The starting design was a helical minibinder of 84 residues, set against a eukaryotic peptidyl-prolyl cis-trans isomerase.

Target sequence: MALVSLSCTHGTLEIELFYKETPKTCRNFIELSKAGYYDGCIFHTLVPEYICQTGDPKGDGTGGESIYGPVFQDEISSKLSHDRKGVVSMANAGRNANSSQWFITYKPSPHLDGKHTVFGQVTESTLSVLDDMQLVKTKHDKPLKEVKIYSAEVLQDPWAKQPLPEGACIPDKPLVSGSRSGKKQCSIQ

Starting binder sequence: MRELTKEEIEARVREIAETSSSPEEAIRRLDELFAELQTQEALNMVFLVLKAADPELLEAFRRALGQAPPLMTPEEQERYRRRQ

In silico complex, binder last:
Amino acid sequence: MALVSLSCTHGTLEIELFYKETPKTCRNFIELSKAGYYDGCIFHTLVPEYICQTGDPKGDGTGGESIYGPVFQDEISSKLSHDRKGVVSMANAGRNANSSQWFITYKPSPHLDGKHTVFGQVTESTLSVLDDMQLVKTKHDKPLKEVKIYSAEVLQDPWAKQPLPEGACIPDKPLVSGSRSGKKQCSIQ
Amino acid sequence: MRELTKEEIEARVREIAETSSSPEEAIRRLDELFAELQTQEALNMVFLVLKAADPELLEAFRRALGQAPPLMTPEEQERYRRRQ
């Protein structure tokens, strides 16, 4: 089992990850979470009754990298679909162009199947946090009050004792405070 | 099978950076090249070559790529408009 807990403005979102069907995508999400890459990220896009999107450290939809480099390939599984509220799926810049941004559905969106990697599901016990989030007023699909991920905690990590995949590195976050201390964490060859 | 080699991608990216008449033209040409590529390795090579050759163009290209929300169906758009 793979499980991540996001401490957010409106409460905790717990996400179960489908790591057997989408191992590269889930590994990226887990490693970025463990490294604090999503800490302080906002849900920069919120479309009521449709989706909310986050995972960009720049906060404007233009940023984010993966542990595999600027982009990595889709992992489309016939077992996973955008068939319900709380499906967690990768945003992208086109086919095989995933980085760090992801979205959560508010309702079934089957037209997204085959185009976005489904890799998780918000747990039933925390689905109501999504309802509270979508009550925030928006302008041009941007929340007028910040909806923020304060921290991400990996509660169950199927790779807990393993090194990063070969060639992988934790990407740098944009400098916000002018701090530059910290060394890149890359796989040992 | 139409995947370009690393050498071909490097040549294409450097040519775009050197011969485009404007940043907007360069971005359009990069987007066309990006759409031709299928593998993670090829797509990442575009970014690596740009980083070395023209970091400002790289930043402009990243901004242009952006990750827009997934498209709604026309039916979903109509429902959303009615609730407004």
């Amino acid at each position: 089992m793979a499980l991540v807990s996001l401490s957010c403005t409106h409460g905790t979102l717990e996400i179960e990850l489908f790591y057997k069907e989408t191992p590269k995508t889930c590994r990226n999400f887990i490693e970025l979470s463990k490294a604090g890459y999503y800490d302080g990220c906002i849900f920069h896009t919120l479309v009521p009754e449709y989706i909310c999107q986050t995972g960009d450290p720049k906060g404007d939809g233009t940023g984010g990298e993966s542990i595999y480099g600027p982009v990595f390939q889709d992992e489309i599984s016939s077992k996973l679909s955008h068939d319900r509220k709380g499906v967690v799926s990768m945003a992208n810049a086109g086919r095989n162009a995933n980085s760090s941004q992801w979205f959560i559905t508010y309702k079934p969106s089957p037209h997204l199947d085959g185009k976005h990697t489904v890799f998780g599901q918000v747990t039933e016990s925390t689905l109501s946090v999504l309802d509270d989030m979508q009550l925030v007023k928006t302008k041009h699909d941007k929340p007028l009050k910040e909806v923020k991920i304060y921290s991400a905690e990996v509660l169950q990590d199927p790779w807990a004792k393993q090194p990063l995949p070969e060639g992988a590195c934790i990407p740098d976050k944009p400098l916000v405070s002018g701090s530059r201390s910290g060394k890149k964490q890359c796989s040992i060859q | 099978m139409r995947e370009l080699t690393k050498e071909e991608i490097e040549a294409r990216v450097r040519e775009i950076a050197e011969t485009s008449s404007s940043p907007e033209e360069a971005i359009r040409r990069l987007d066309e090249l990006f759409a031709e590529l299928q593998t993670q390795e090829a797509l990442n090579m575009v970014f690596l070559v740009l980083k070395a050759a023209d970091p400002e163009l790289l930043e402009a290209f990243r901004r242009a790529l952006g990750q827009a929300p997934p498209l709604m169906t026309p039916e979903e758009q109509e429902r959303y408009r009615r609730r407004q």

All structures and outcomes described here were computed, and none was tested by experiment.

The binder's third helix lay along the target loop spanning Pro70 to Gln73, touching it through Gln40, Leu43, Asn44 and Phe47. After the fourth helix, an extended loop crossed the target. There binder Gln67 nestled among target Ala91, Asn92 and Gln101, and binder Pro70 rested against target Phe103, Leu112 and His116. The fifth helix reached target Val47 and Asp141 through Tyr80, and target Glu49 through Arg83.

Each mutant was made from, and compared with, the incumbent, meaning the best design so far. Below, residues belong to the binder unless marked as the target's.

## Mutant 1: positions 43 and 44

With histidine in place of Leu43 and tyrosine in place of Asn44, the mutant ranked lower than the starting design. Leu43 had leaned on target Val71 and Asn96, while Asn44 had touched target Pro70 and hydrogen-bonded to the backbone of target Val71. No reliable pose emerged, so added polarity at 43 could not be separated from added bulk at 44.

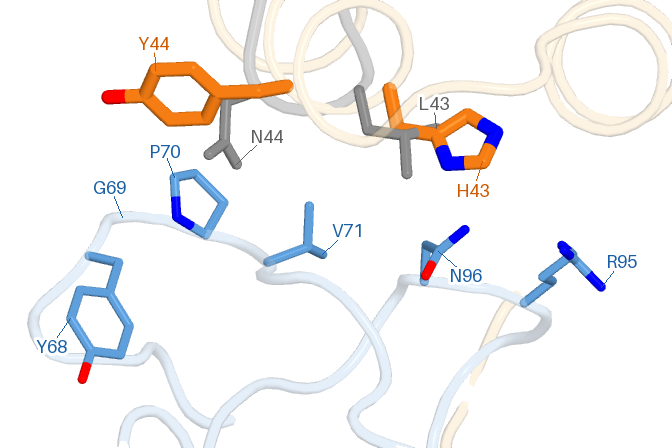
Histidine in place of Leu43 and tyrosine in place of Asn44 near target Pro70, Val71 and Asn96, with old side chains gray, new ones orange and target residues blue. Dashes in these pictures mark polar contacts in a single prediction; a bond that most other predictions lack is treated as absent in the text.

## Mutant 2: position 44

Tryptophan in place of Asn44 was predicted to bind worse. The small amide had bonded to the target backbone, whereas the mutant could not be placed with confidence. Together with the tyrosine mutant, this suggested little room for a large ring here.

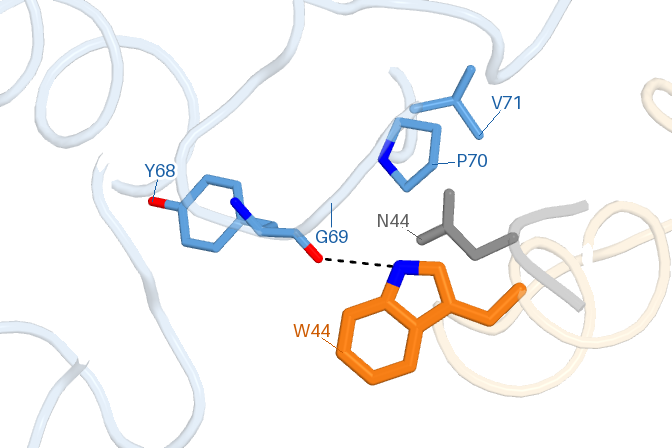
Tryptophan in place of Asn44, beside target Tyr68 to Val71.

## Mutant 3: positions 69 and 71

Isoleucine in place of Pro69, with aspartate in place of Leu71, left predicted affinity about unchanged. Proline had touched only target Thr45, and isoleucine also reached target Val47, Tyr50, Ile51 and Asp141. Position 71 kept its backbone hydrogen bonds to target Tyr50 and His111. Gains near the second helix accompanied losses at Leu43 and Asn44, and may have been offset by them. Neither edit was kept.

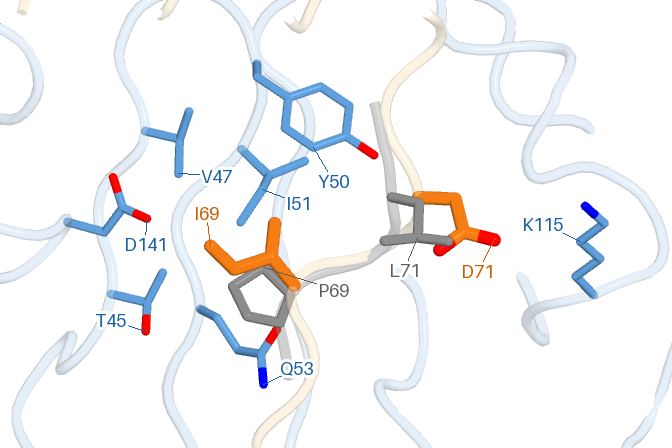
Isoleucine in place of Pro69 and aspartate in place of Leu71, with target Thr45, Val47, Tyr50 and Ile51.

## Mutant 4: position 67

Glutamate in place of Gln67 was inferior by the score. Glutamine had fitted against target Ala91, Asn92, Ala93 and Gln101 and hydrogen-bonded to target Ser99, while its backbone bonded to target Gln53 and Gly61. The mutant's pose was uncertain. Glutamate has nearly the same shape but carries a charge and cannot donate side-chain hydrogen bonds, which probably suited this enclosed site poorly.

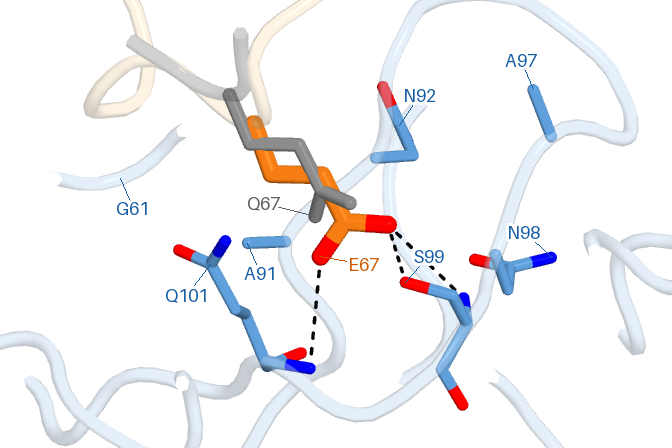
Glutamate in place of Gln67, among target Ala91, Asn92, Ser99 and Gln101.

## Mutant 5: positions 34 and 71

Predicted affinity rose sharply with leucine in place of Phe34 and aspartate in place of Leu71, and this mutant became the incumbent. Phenylalanine had rested on target Ala97, whereas Leu34 made a backbone hydrogen bond to target Asn96. Nearby, Ala35 met target Arg95, and the backbones of Leu37 and Gln38 bonded to target Asn96 and Gln73. Asp71 preserved the existing backbone bonds, while Asn44 lost its original contacts and Glu59 its salt bridge to target Lys58. The smaller residue at 34 may have let this region settle closer, although neither edit was tested alone.

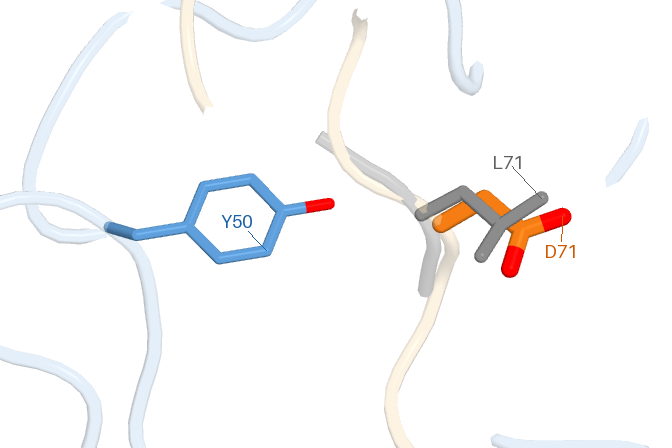
Aspartate in place of Leu71, next to target Tyr50.

## Mutant 6: positions 39 and 71

Histidine in place of Thr39, with leucine in place of Asp71, ranked far lower. Thr39 had only grazed target Gln73, and Asp71 had bonded through its backbone to target Tyr50 and His111. No dependable pose remained. Leucine had made those same bonds in the starting design, so the old contacts did not explain the fall.

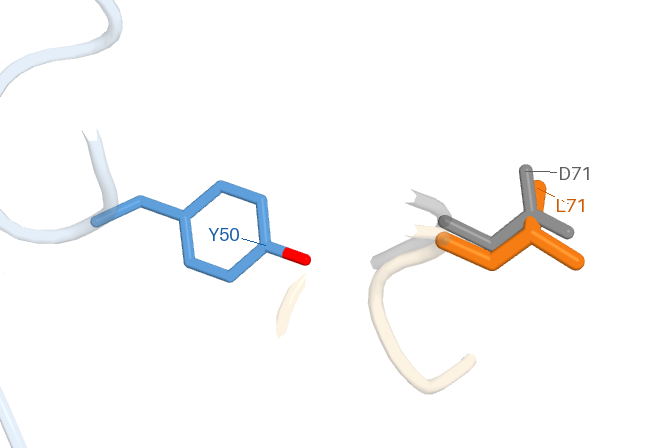
Leucine in place of Asp71, next to target Tyr50.

## Mutant 7: position 40

The mutant with methionine in place of Gln40 was predicted to bind much worse. Glutamine had lain against target Tyr68 and Phe72 while hydrogen-bonding to the backbone of target Val71. The mutant found no convincing pose. Methionine offers similar length without the amide, suggesting that nonpolar contact alone was insufficient.

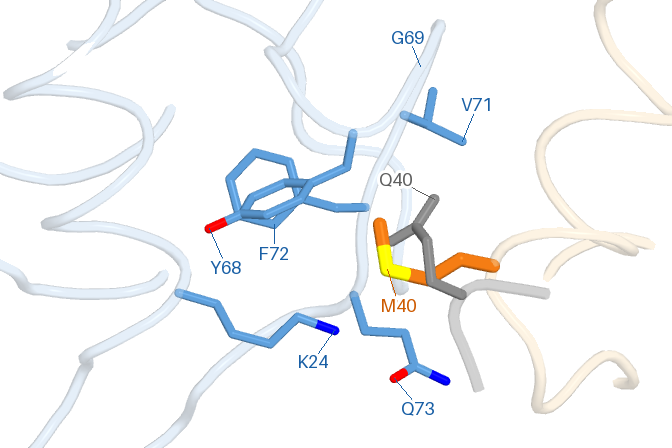
Methionine in place of Gln40, near target Tyr68, Val71 and Phe72.

## Mutant 8: positions 43 and 69

Phenylalanine in place of Leu43 and leucine in place of Pro69 gave a mutant far inferior by the score. Phe43 retained leucine's contacts with target Val71, Phe72 and Gln73 and added target Asn96, and Leu69 still touched target Thr45. However, the backbone hydrogen bonds from Leu34 to target Asn96, Gln38 to target Gln73, and Gln67 to target Gln53 disappeared. Either larger side chain may have pushed the main chain out of position.

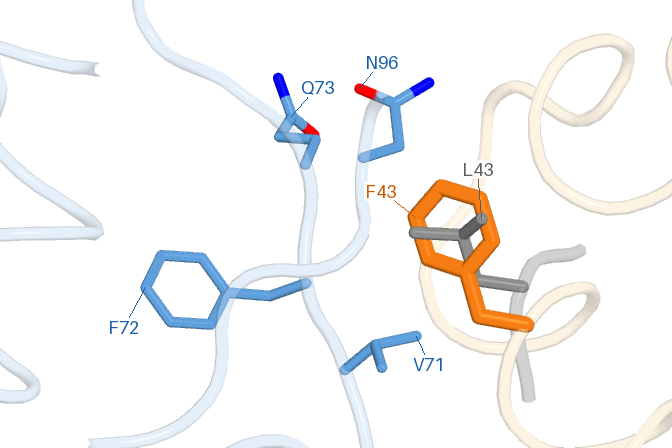
Phenylalanine in place of Leu43, with target Val71, Phe72, Gln73 and Asn96.

## Mutant 9: position 73

Serine in place of Thr73 was predicted to bind better and was carried forward. Both residues touched target His111, but serine added a backbone hydrogen bond to it. In the following helix, Glu76 gained a hydrogen bond to target Ser109, and Arg79 formed a salt bridge with target Glu49 and lay against target Lys107. Removing threonine's methyl group plausibly allowed a closer approach.

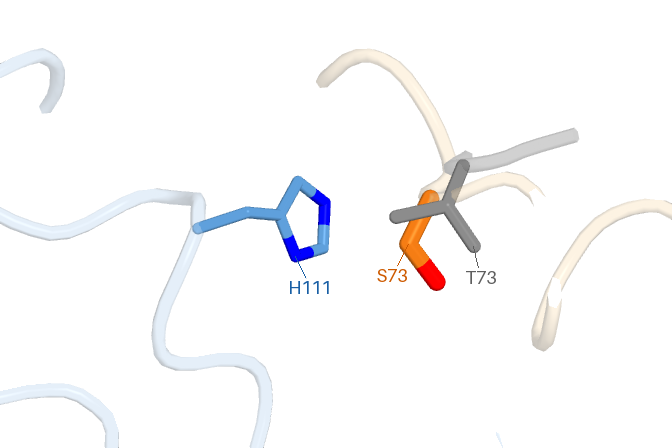
Serine in place of Thr73, beside target His111.

## Mutant 10: position 72

With valine in place of Met72, predicted affinity fell steeply. Valine still touched target Tyr50, but Glu76 lost its contacts with target Tyr50, Ser109 and His111 and paired instead with target Lys107, whose positive charge also lay close to Arg79. The long, flexible methionine may have supported the fifth helix in a way that a short, branched residue could not.

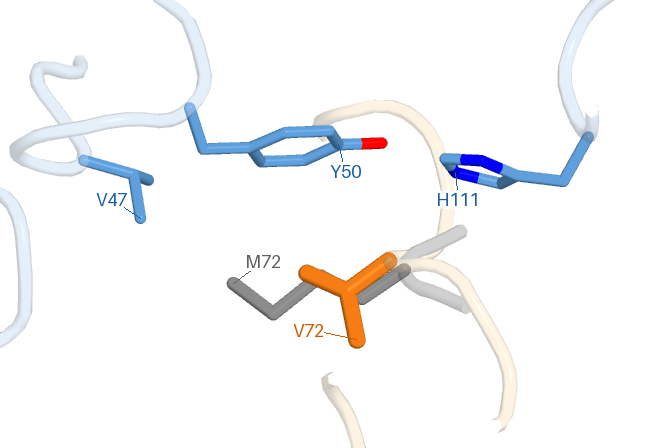
Valine in place of Met72, with target Val47, Tyr50 and His111.

## Mutant 11: position 37

Valine in place of Leu37 ranked far lower. Leucine's backbone had hydrogen-bonded to target Asn96, whereas valine made no persistent contact. Leu65 also left target Val71, and Gln67 lost a bond to the backbone of target Ala97. Branching next to the main chain may have disfavored the loop shape needed to reach target Asn96.

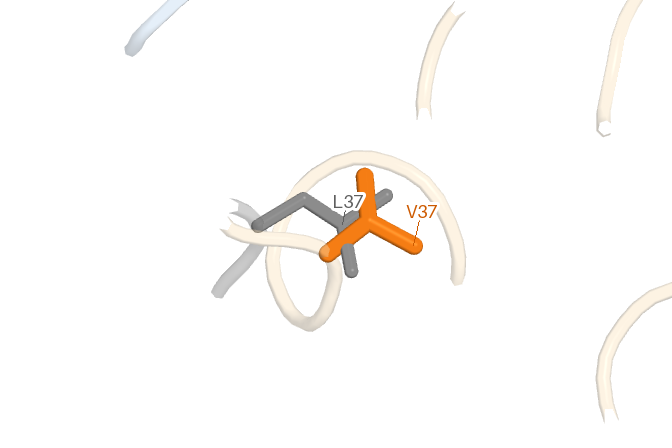
Valine in place of Leu37, with no target residue near enough to be drawn.

## Mutant 12: positions 35 and 80

Glycine in place of Ala35, together with phenylalanine in place of Tyr80, was inferior by the score. Alanine had touched target Arg95 and bonded through its backbone to target Asn96, while glycine made only a backbone bond to target Arg95. Phe80 stayed on target Val47 but, lacking the hydroxyl, lost the hydrogen bond and contact with target Asp141. Either that loss or a helix loosened by glycine could have been responsible.

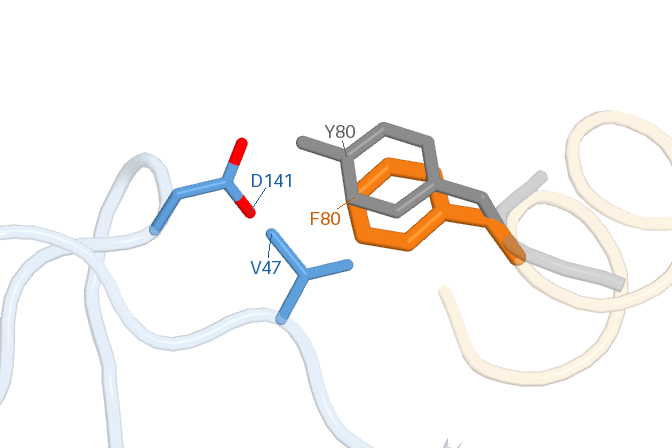
Phenylalanine in place of Tyr80, with target Val47 and Asp141.

## Mutant 13: position 40

The mutant carrying glutamate in place of Gln40 was predicted to bind far worse. In the incumbent, glutamine hydrogen-bonded to target Lys24 and the backbone of target Val71, and lay against target Tyr68 and Phe72. Despite the nearby lysine, glutamate yielded no trustworthy pose. Neither glutamate nor methionine can donate a side-chain hydrogen bond, so that ability was probably what the position required.

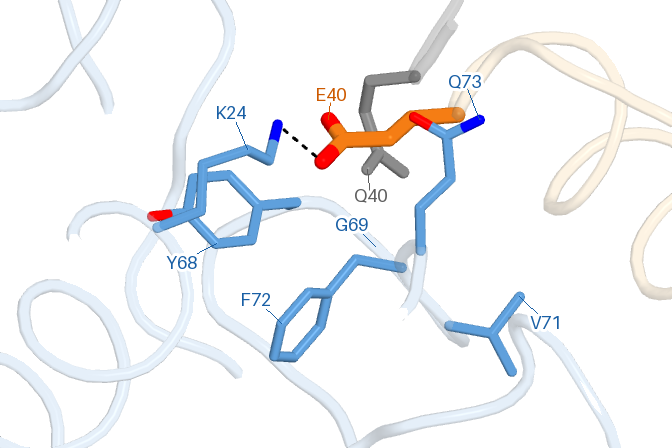
Glutamate in place of Gln40, near target Lys24, Tyr68, Val71 and Phe72.

## Mutant 14: positions 64 and 66

Serine in place of Ala64 and arginine in place of Gly66 ranked higher, and both passed into the incumbent. Ala64 had made no lasting contact, and serine merely brushed target Ala93. Gly66 had skimmed target Gly61, Thr62 and Ala93, whereas arginine lay firmly against target Thr62. That contact may have helped, though the edits were not separated. Leu65 and Gln67 lost the same contacts as in mutant 11, suggesting that those losses were not the cause of its fall.

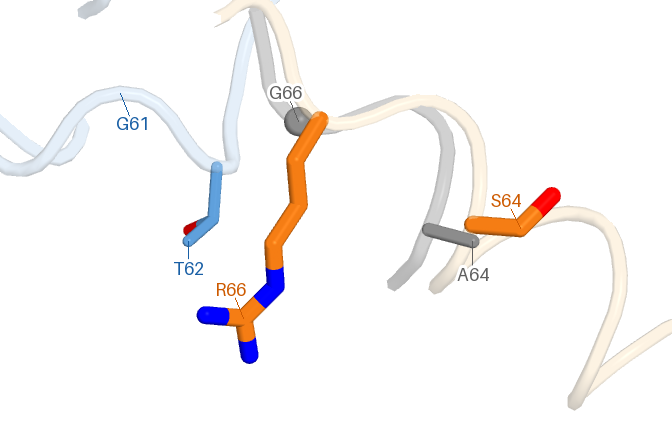
Serine in place of Ala64 and arginine in place of Gly66, with target Gly61 and Thr62.

## Mutant 15: positions 23 and 80

Predicted affinity fell with aspartate in place of Pro23 and arginine in place of Tyr80. Position 23 had no stable target contact in either form. Arg80 made a salt bridge with target Asp141 but gave up the ring's contact with target Val47. Glu76 lost its hydrogen bonds to target Ser109 and His111, and Arg83 left target Pro48. The charge pair apparently did not compensate, although an indirect effect of Asp23 remained possible.

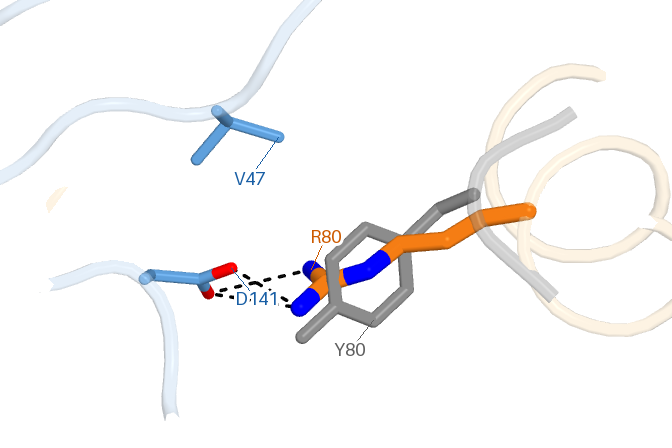
Arginine in place of Tyr80, with target Val47 and Asp141.

## Mutant 16: positions 38 and 80

Proline in place of Gln38, combined with arginine in place of Tyr80, was greatly inferior by the score. The backbone of Gln38 had bonded to target Gln73, and Tyr80 had spanned target Val47 and Asp141. The mutant could not be positioned reliably. Since Arg80 had permitted a pose in mutant 15, suspicion fell on proline, which restricts the backbone and lacks an amide hydrogen.

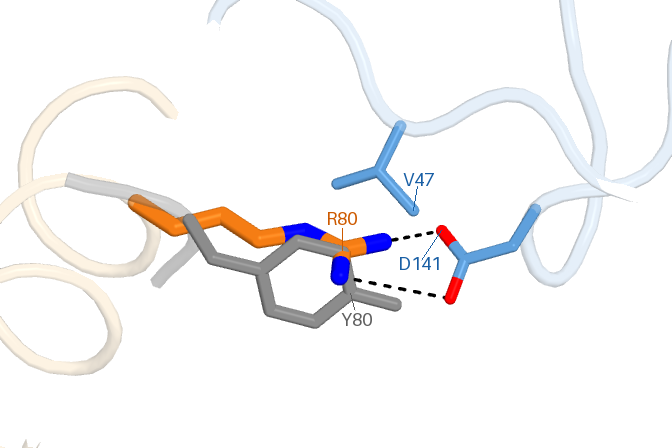
Arginine in place of Tyr80, shown beside target Val47 and Asp141.

## Mutant 17: positions 38 and 65

With arginine in place of Gln38 and methionine in place of Leu65, the mutant ranked much lower. Methionine preserved leucine's contact with target Ala93, which Gln67 now also touched, but Arg38 lost the backbone bond to target Gln73. That was the clearest change, though a cost from methionine could not be excluded.

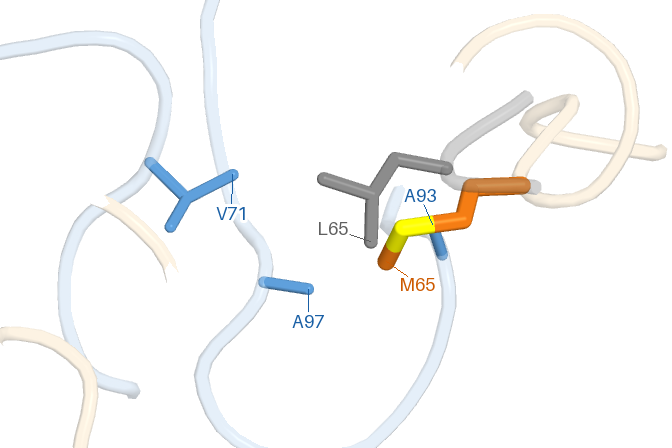
Methionine in place of Leu65, with target Val71, Ala93 and Ala97.

## Mutant 18: positions 68 and 70

Phenylalanine in place of Ala68 and leucine in place of Pro70 were together predicted to bind much worse. Ala68 had lightly touched target Gln53 and Asn92, and Phe68 formed a backbone-to-backbone bond with the latter. Pro70 had sat among target Ile51, Phe103, Leu112 and His116, with a backbone bond to target Tyr50. Leu70 lost all of this and touched target Thr45 instead, displacing the contact made by Pro69. The loop had apparently slipped out of a pocket suited to proline, a shift that either edit might have caused.

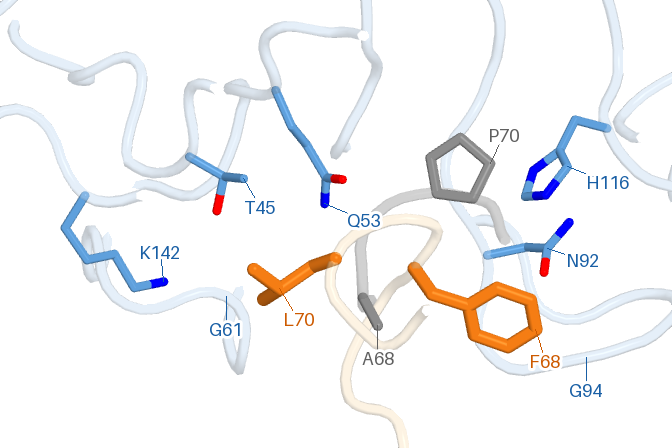
Phenylalanine in place of Ala68 and leucine in place of Pro70, with the old binder overlaid on the new pose near target Thr45, Asn92 and His116.

## The resulting design and the target's preferences

Mutant 14 was the best design overall, ranking far higher than the start, and its interface was predicted with confidence. It carried leucine in place of Phe34, serine in place of Ala64, arginine in place of Gly66, aspartate in place of Leu71 and serine in place of Thr73.

Final binder sequence: MRELTKEEIEARVREIAETSSSPEEAIRRLDELLAELQTQEALNMVFLVLKAADPELLEAFRRSLRQAPPDMSPEEQERYRRRQ

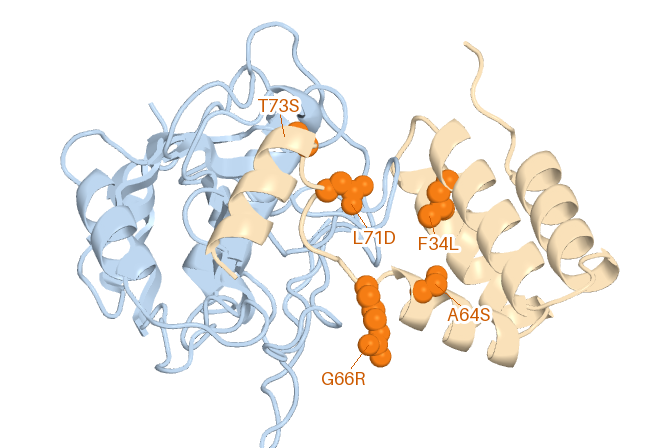
The final complex, with the target pale blue, the binder pale orange and side chains that differ from the start as orange spheres.

In the extended loop, the predictions favored a neutral amide at 67 beside target Ser99, and proline at 70 against target Phe103, Leu112 and His116. They also favored the long methionine at 72 on target Tyr50 and the small serine at 73 beside target His111. Ser64, Arg66 and Asp71 belonged to favorable pairs of edits, without individual proof.

Along the target's loops, the preferred design used the backbones of Leu34, Leu37 and Gln38 to reach target Asn96 and Gln73, with a hydrogen-bond-donating glutamine at 40 and leucine at 43. In the fifth helix, it had Glu76 bonded to target Ser109 and His111, arginines at 79 and 83 facing target Glu49, and tyrosine at 80, offering a ring to target Val47 and a hydroxyl to target Asp141.

The predictions argued against glutamate at 40 or 67, methionine at 40, valine at 37 or 72, and a bulky ring at 44. Less certainly, because the edits came in pairs, they disfavored replacing Gln38, Leu43, Pro70 or Tyr80. Overall, they favored side chains that let the binder's backbone keep its hydrogen bonds to the target over larger ones that merely added contact.